# Reading an antibody interface on a DUF2299 protein

The surface this antibody covers is mostly helical, with hydrophobic side chains lying among charged and polar ones, and a strand and some loops at its edges. It belongs to a DUF2299 domain-containing protein from Thermoprotei, and the sequence shown may be a single domain of that protein.

Target: MSKQPSREDIRRFLLDKISSLKKEIELYEFLLKILEQGLPGEESQAKQKDILEVRVDNKTIGLITKHTGGLNLKLTVDMPEKLFEPDSLSRRLKMLGDTIKLSVSSDEKGFIREVNVTGIASSIILDGALEILRQYVIDRYLLITSPKK

Starting antibody Fv: VH: DVQLQESGPSLVKPSQTLSLTCSVTGDSITSNGWSWIRKFPGNRLEYMGYVLYSGFTMYNPSLKSRISITRDTSKNQYYLDLNSVTTEDTATYYCANHGGAYWGQGTLVTVSA VL: DIVLTQSPATLSVTPGNSVSLSCRASQSVEVSLHWYQQKSHESPRLLIKYASRRVSGIPSRFSGSGSGTDFTLSINSVETEDFGMYFCQQTYEIPYTFGGGTKLEIK

Backbone model:
Amino acid sequence: MSKQPSREDIRRFLLDKISSLKKEIELYEFLLKILEQGLPGEESQAKQKDILEVRVDNKTIGLITKHTGGLNLKLTVDMPEKLFEPDSLSRRLKMLGDTIKLSVSSDEKGFIREVNVTGIASSIILDGALEILRQYVIDRYLLITSPKK
Amino acid sequence: DVQLQESGPSLVKPSQTLSLTCSVTGDSITSNGWSWIRKFPGNRLEYMGYVLYSGFTMYNPSLKSRISITRDTSKNQYYLDLNSVTTEDTATYYCANHGGAYWGQGTLVTVSA
Amino acid sequence: DIVLTQSPATLSVTPGNSVSLSCRASQSVEVSLHWYQQKSHESPRLLIKYASRRVSGIPSRFSGSGSGTDFTLSINSVETEDFGMYFCQQTYEIPYTFGGGTKLEIK
Repeated sequence: MSKQPSREDIRRFLLDKISSLKKEIELYEFLLKILEQGLPGEESQAKQKDILEVRVDNKTIGLITKHTGGLNLKLTVDMPEKLFEPDSLSRRLKMLGDTIKLSVSSDEKGFIREVNVTGIASSIILDGALEILRQYVIDRYLLITSPKK
Repeated sequence: DVQLQESGPSLVKPSQTLSLTCSVTGDSITSNGWSWIRKFPGNRLEYMGYVLYSGFTMYNPSLKSRISITRDTSKNQYYLDLNSVTTEDTATYYCANHGGAYWGQGTLVTVSA
Repeated sequence: DIVLTQSPATLSVTPGNSVSLSCRASQSVEVSLHWYQQKSHESPRLLIKYASRRVSGIPSRFSGSGSGTDFTLSINSVETEDFGMYFCQQTYEIPYTFGGGTKLEIK
């Protein structure tokens, strides 16, 4: 190979950069949607509690959005679906009611992007489910990022 | 900084309701949950349950029909009511944030005739 | 309920020496295992969260290790201020439970 980057080297670099920027755009578009739904200075103070940032130390690892009868989680870190163990989360949520359902979407690399919880019977139960989901995400993140032995 | 303080009676008679208050100062409690934990004579700790700002509660099943944890968000206070106490409920009672980083100083409650 | 068994019940140590405290769970709690210190007449103090993550402000002589069912709290070069009770707690499932404690005392 020459000392200079090949055409394929340049192509690879550009494709990787485009992929990274697309992920950034998706995050900012999602944040913008949240901001528009809960504009500052209106009754949005009550609606600002519909959006919960999931943090470990000073790092945001996800955003949870409340909606009628359900929750949506968007992860802002790479979380392999296999290590997230959606069935374990589903069992914990069903402690709050048998109608609760979980769905998970992952990208082509097998990383979870979105988790949806539906079938929640009341607003009080919704807040319990939110706490279970929040804690579960933190626990899975810490399990995956913890030093081995 | 978050500070927690338990208050309530130090002596309760059997069959009565044990009622304690946790007063919270410092950072807002509106986005978090608060717990009650007790320590029996002999150094055994028991997690009793928690309440979220919304009023959602999760209780230790061993206490299920006797315990009530409530809050008054206008006063930044959380409450424990434990019904039908016996001498076996004698313990030091602590309030703590849900994550366990902040604890009150604890209050000893003796259940005695 | 998940039972946490701590051993030894009492551990006598001369200041300056190192010790290890054991916590064994009756079933896997993965890394959802936390360590507390409680000195006489004080509230519990969180030392280690999630098996190995030292809480801010806790001296570096404290460290935690383990996963699944077997966990260890290590104290390198014990200082006189370290004597007291040590408890493990699991938050893997409801009800959250504590171990019976290990008393660290001066030899």

Antibody residues are marked HC (heavy chain) or LC (light chain), and numbering is sequential along each chain. All structures and binding effects here are computed rather than measured, so they may be mistaken. Each candidate is made from, and compared with, the best design so far, which we call the working design.

## 1. HC His98 to Gly, LC Ser52 to Phe, LC Tyr92 to Phe

HC His98, in CDR-H3, hydrogen-bonds to target Glu131. LC Ser52, in CDR-L2, has no stable contact, and LC Tyr92, in CDR-L3, makes a backbone hydrogen bond to target Arg92.

Predicted binding is essentially unchanged, so the starting design stays. HC Gly98 loses the contact, LC Phe52 reaches target Ser146 and Pro147, and LC Phe92 keeps its bond while packing against Arg92. LC Glu30 also comes near the like charge of target Asp139. Gains and losses may cancel.

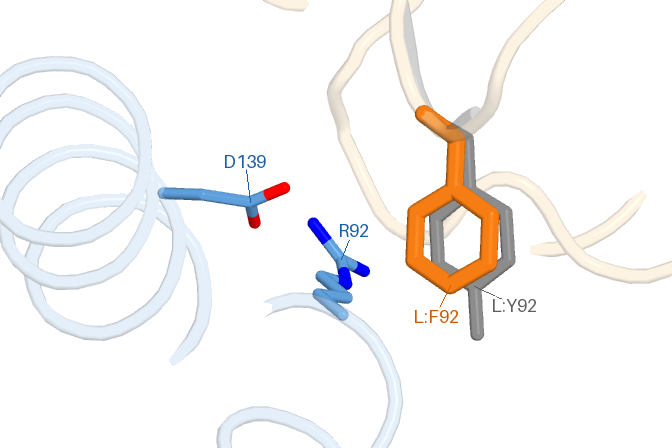
LC Tyr92 to Phe with target Arg92 and Asp139, showing the old side chain in gray, the new one in orange and target residues in blue. Only one of the repeated predictions is pictured each time, with dashes for its possible hydrogen bonds; a bond that most other predictions lack is treated as absent in the text.

## 2. LC Ser32 to Tyr

This CDR-L1 serine only grazes target Asp139. Tyrosine is predicted to diminish binding greatly. The complex cannot be modelled with confidence, and one possibility is that the rigid ring needs more room than the site offers.

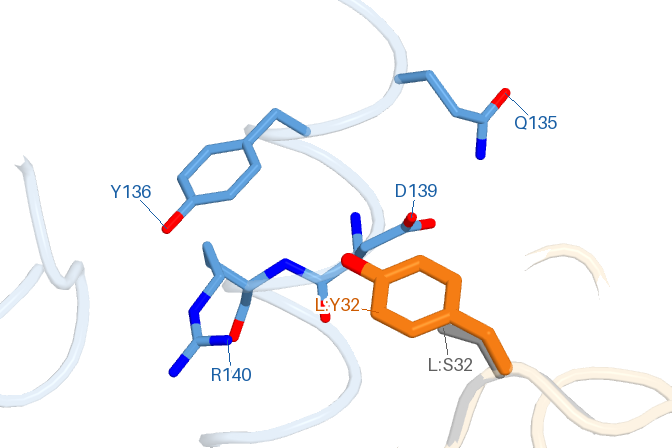
LC Ser32 to Tyr, overlaid on the earlier pose, with target Gln135, Tyr136, Asp139 and Arg140.

## 3. HC Tyr50 to Asp, HC Leu52 to Tyr, LC Tyr92 to Asn

In CDR-H2, HC Tyr50 brushes target Glu131 and HC Leu52 packs against it. LC Tyr92 has its backbone bond to target Arg92.

The candidate is far inferior by the score and has no reliable pose. An aspartate near Glu131 could be repelled, but the three effects cannot be separated here.

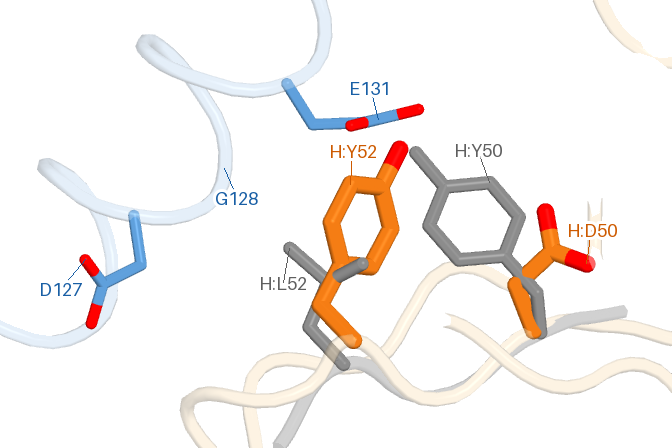
HC Leu52 to Tyr and HC Tyr50 to Asp, overlaid on the earlier pose, with target Asp127, Gly128 and Glu131.

## 4. HC Leu52 to Tyr

Now the leucine resting on target Glu131 changes alone. Predicted binding falls sharply, and the pose is again uncertain. This mutation could therefore account for the previous result by itself. A long, flat ring probably fits poorly where branched leucine meets the helix.

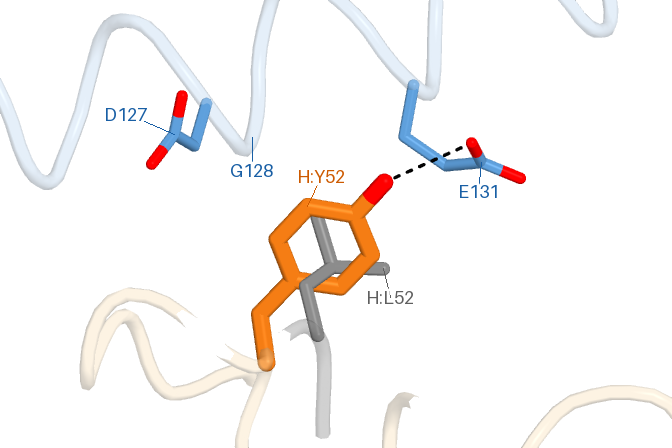
HC Leu52 to Tyr with target Asp127, Gly128 and Glu131.

## 5. HC Met58 to Thr, LC Glu30 to Gly, LC Ser32 to Arg

HC Met58, in CDR-H2, lightly touches target Leu96, as LC Ser32 does target Asp139. LC Glu30, in CDR-L1, forms a salt bridge with target Arg140 and packs against Leu143, though it lies near the acidic Glu85.

Together the mutations are predicted to diminish binding severely, and no dependable pose emerges. Glycine cannot keep the salt bridge, which may contribute.

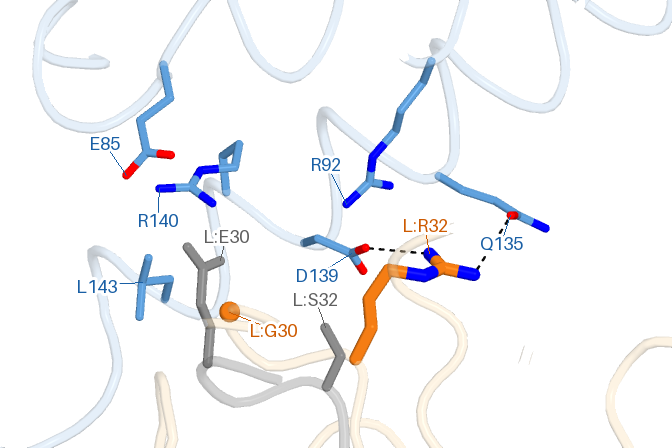
LC Ser32 to Arg and LC Glu30 to Gly with target Glu85, Arg92, Gln135, Asp139, Arg140 and Leu143.

## 6. LC Ser32 to Asn

A short amide replaces the serine at the edge of target Asp139. By the score, the result is inferior. Asparagine can donate hydrogen bonds, but its geometry may not suit this spot; the pose is too uncertain to tell.

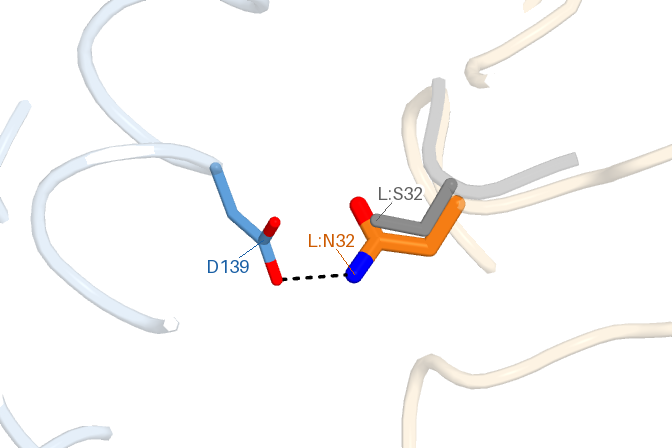
LC Ser32 to Asn with target Asp139.

## 7. LC Ser32 to Arg

The same serine, in slight contact with target Asp139, becomes a long, positive residue. This is predicted to diminish binding, and the antibody's placement is unresolved. An opposite charge is apparently not enough, perhaps because arginine is hard to accommodate.

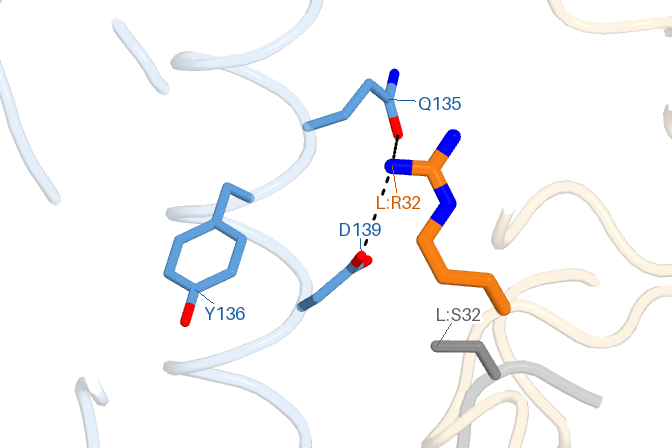
LC Ser32 to Arg with target Gln135, Tyr136 and Asp139.

## 8. HC His98 to Lys

The histidine is hydrogen-bonded to target Glu131. Lysine is predicted to boost binding greatly, and this candidate becomes the working design.

HC Lys98 both packs against Glu131 and forms a salt bridge with it. Histidine is mostly uncharged at neutral pH, so the gain likely comes from a full positive charge on a flexible chain that reaches the carboxylate.

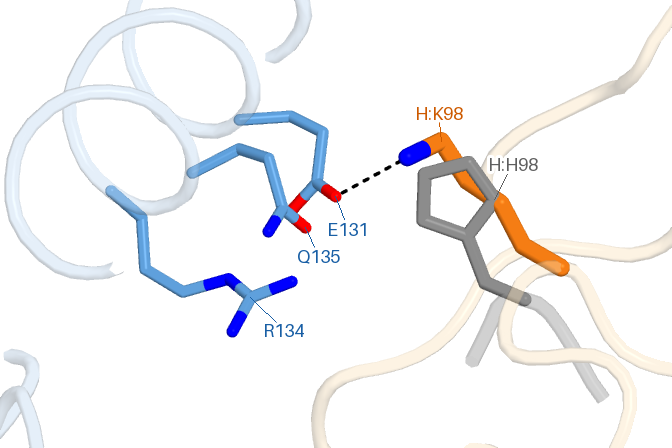
HC His98 to Lys with target Glu131, Arg134 and Gln135.

## 9. LC Tyr92 to Ala

This tyrosine bonds to target Arg92 through its backbone. With alanine, the candidate is much inferior by the score.

The backbone bond survives, and LC Ser32 even gains a hydrogen bond to target Asp139, so the contacts do not explain the loss. The ring, which candidate 1 retained, may help shape the loop.

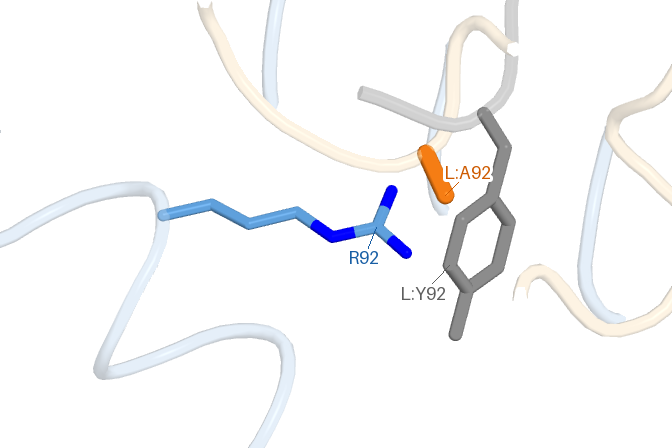
LC Tyr92 to Ala with target Arg92.

## 10. HC Ser54 to Ala, LC Ser32 to Ile, LC Tyr92 to Thr

HC Ser54, in CDR-H2, hydrogen-bonds to and packs against target Asp127. LC Ser32 skims target Asp139, and LC Tyr92 bonds to target Arg92.

A large drop in binding is predicted. HC Ala54 still packs against Asp127 and bonds to it through the backbone, LC Ile32 rests on Asp139, and LC Thr92 hardly reaches Arg92. Losing the LC Tyr92 ring again is a plausible cause, as is placing a nonpolar group against a carboxylate.

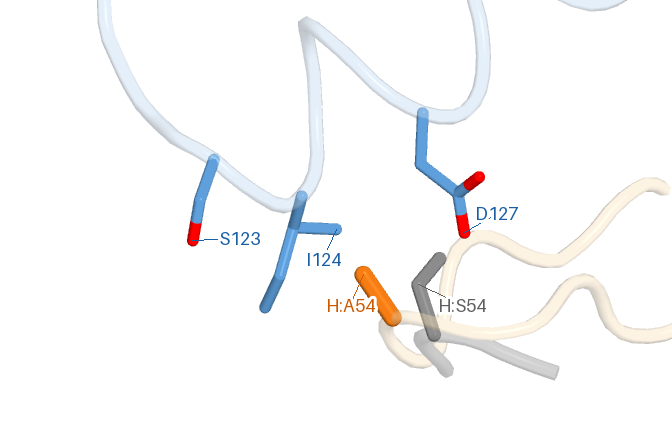
HC Ser54 to Ala with target Ser123, Ile124 and Asp127.

## 11. HC Leu52 to Ala

Here the side chain packed against target Glu131 shrinks to a methyl group. The candidate is far inferior by the score, with no trustworthy pose. Since both a larger and a smaller residue do badly, leucine seems to fill this space closely.

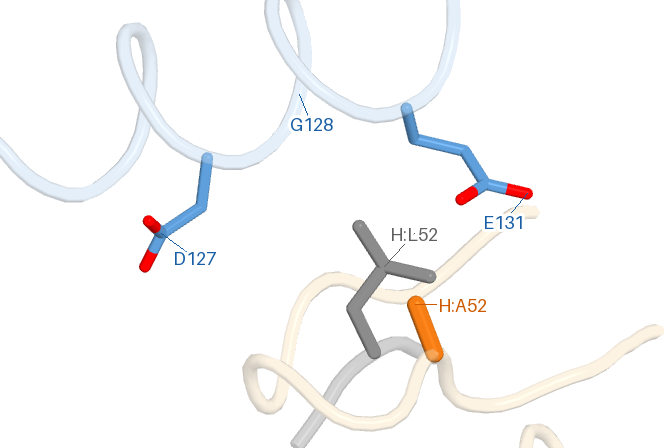
HC Leu52 to Ala with target Asp127, Gly128 and Glu131.

## 12. LC Ser52 to His

The serine has no lasting contact with the target. Histidine is predicted to boost binding and joins HC Lys98 in the working design.

Its ring packs against target Ser146 and Pro147, probably adding useful surface at the rim. Phenylalanine reached the same residues in candidate 1, where the accompanying mutations may have masked a benefit.

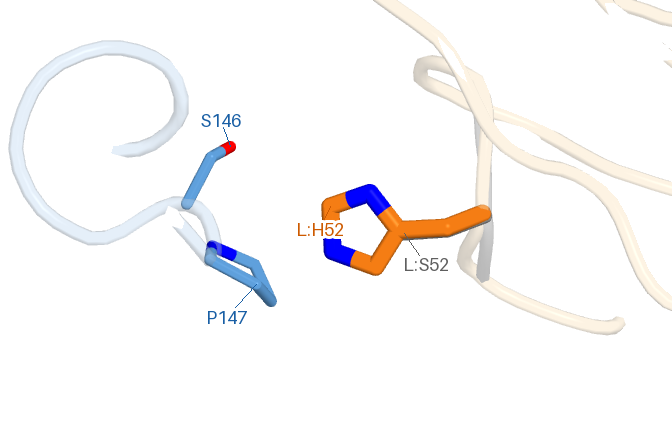
LC Ser52 to His with target Ser146 and Pro147, the old binder overlaid on the new pose.

## 13. HC Tyr53 to Lys

This CDR-H2 tyrosine makes no consistent target contact. The mutation is predicted to diminish binding substantially. Lysine makes none either, so direct contacts offer no explanation, though the ring might support the loop.

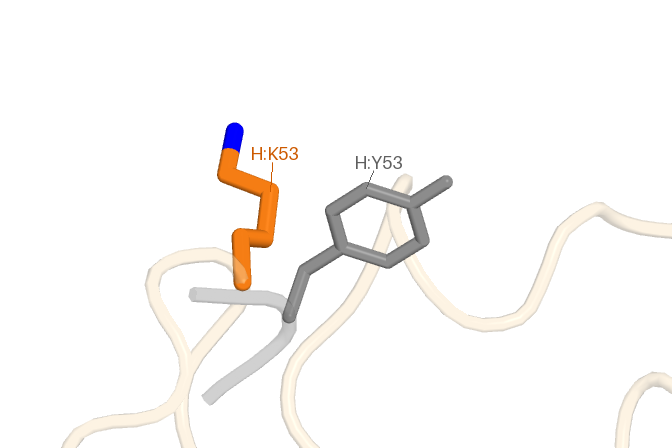
HC Tyr53 to Lys, with the old binder overlaid on the new pose and no target residue close enough to draw.

## 14. HC Leu52 to Phe

The leucine against target Glu131 is exchanged for a nonpolar ring. By the score this is far inferior, and the binding mode is uncertain. Tyrosine's hydroxyl was therefore probably not the main problem in candidate 4: shape seems to matter more than hydrophobicity alone.

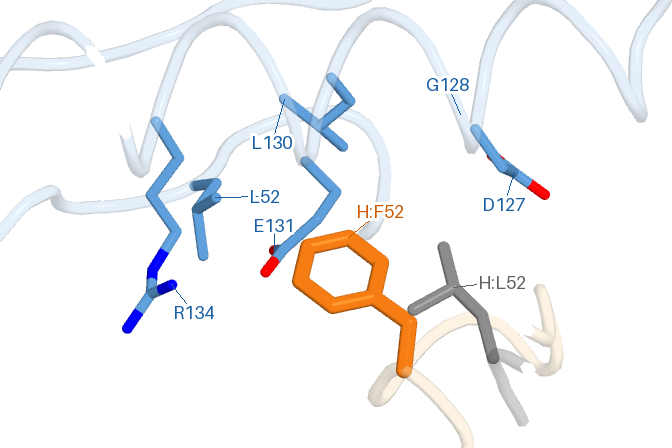
HC Leu52 to Phe with target residues including Asp127, Gly128, Leu130, Glu131 and Arg134.

## 15. LC Ser32 to Arg

Arginine again replaces the serine that grazes target Asp139, now alongside HC Lys98 and LC His52. Predicted binding drops steeply.

This time there is a pose to read. LC Arg32 forms a salt bridge with Asp139 and packs against it and target Gln135, while LC Tyr92 gains packing on target Arg92. However, LC Tyr50 loses its hydrogen bond to Asp139, and LC Glu30 loses contact with target Leu143. The new salt bridge seems to cost more in disturbed neighbors than it provides.

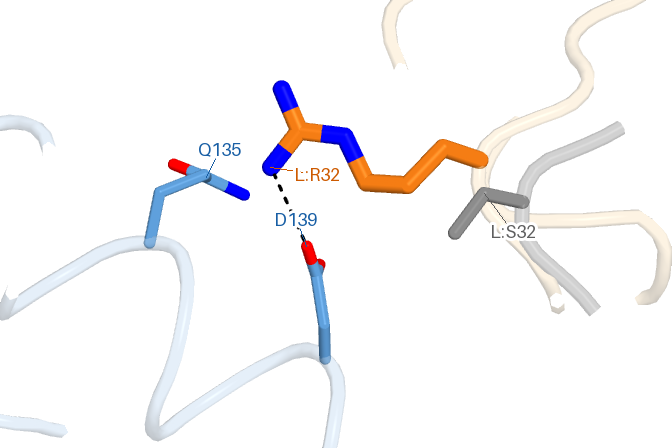
LC Ser32 to Arg with target Gln135 and Asp139.

## 16. HC Phe56 to His

This CDR-H2 phenylalanine lies on target Leu96, Ile124 and Gly128. Histidine makes the candidate greatly inferior by the score and leaves the pose in doubt. A smaller, polar ring is probably a poor cover for this hydrophobic patch.

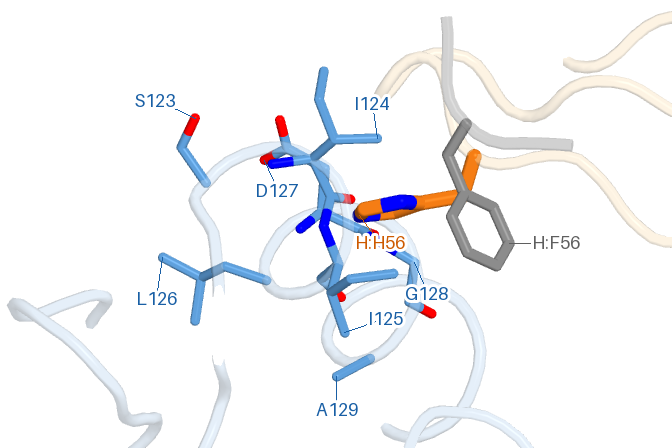
HC Phe56 to His, overlaid on the earlier pose, with target residues Ser123 through Ala129.

## 17. HC Thr57 to Ala, LC Val31 to Ile, LC Ser32 to Gln

HC Thr57, in CDR-H2, has no regular target contact. In CDR-L1, LC Val31 packs against target Leu143 and LC Ser32 just reaches target Asp139.

The combination is predicted to boost binding, and all three mutations enter the working design. HC Ala57 stays out of contact, LC Ile31 covers both Leu142 and Leu143, and LC Gln32 packs against and hydrogen-bonds to Asp139. Glutamine may offer reach that asparagine lacks without the bulk of arginine or tyrosine, but no single mutation can be credited.

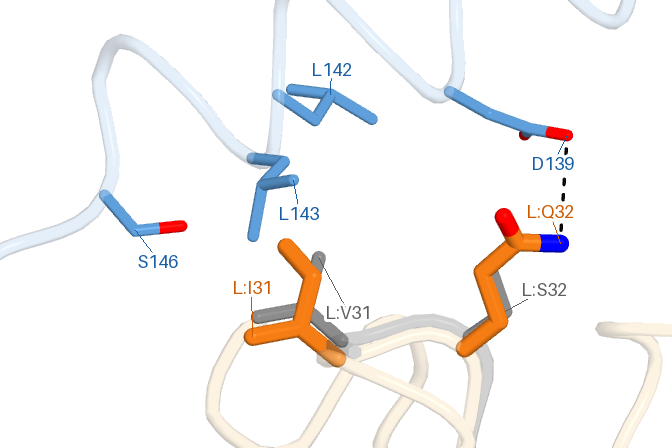
LC Val31 to Ile and LC Ser32 to Gln with target Asp139, Leu142, Leu143 and Ser146.

## What this target wants from a binder

Candidate 17 is the best design overall, far superior to the start by the score and with a confidently modelled interface. It carries HC Ala57 and Lys98, and LC Ile31, Gln32 and His52.

Final design: VH: DVQLQESGPSLVKPSQTLSLTCSVTGDSITSNGWSWIRKFPGNRLEYMGYVLYSGFAMYNPSLKSRISITRDTSKNQYYLDLNSVTTEDTATYYCANKGGAYWGQGTLVTVSA VL: DIVLTQSPATLSVTPGNSVSLSCRASQSVEIQLHWYQQKSHESPRLLIKYAHRRVSGIPSRFSGSGSGTDFTLSINSVETEDFGMYFCQQTYEIPYTFGGGTKLEIK

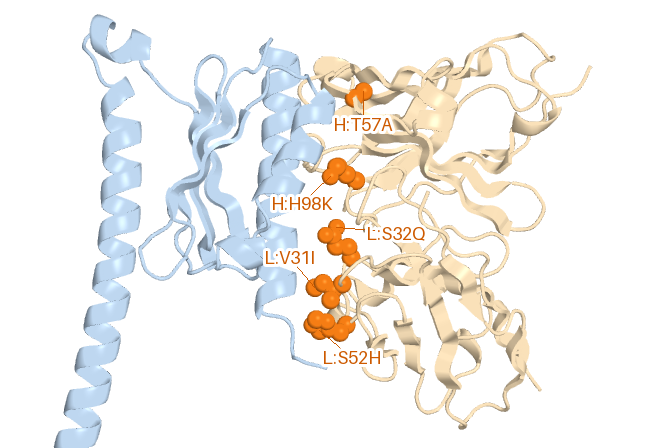
The whole final complex, with the target in pale blue, the binder in pale orange and side chains that differ from the start as orange spheres.

On the heavy chain, the predictions favor lysine at HC 98 to pair with target Glu131, even with target Arg134 nearby, and leucine at HC 52 to pack against the same glutamate. They favor a hydrophobic ring at HC 56 over target Leu96, Ile124, Ile125 and Gly128, with HC Ser54 resting on Asp127.

On the light chain, they favor histidine at LC 52 against target Pro147 and keeping the ring at LC 92, whose backbone bonds to target Arg92. As part of a combination, they also favor a branched hydrophobe at LC 31 on target Leu142 and Leu143 and a neutral amide, glutamine, at LC 32 for target Asp139. The modelled interface retains LC Tyr50's hydrogen bonds to target Gln135 and Asp139, and salt bridges from LC Glu30 to target Arg140 and LC Arg53 to target Asp57, although none was tested alone.

The predictions argue against resizing HC Leu52, making HC Phe56 polar, trimming LC Tyr92, or putting tyrosine, arginine or asparagine at LC 32. They also favor keeping HC Tyr53, even though it makes no steady contact with the target.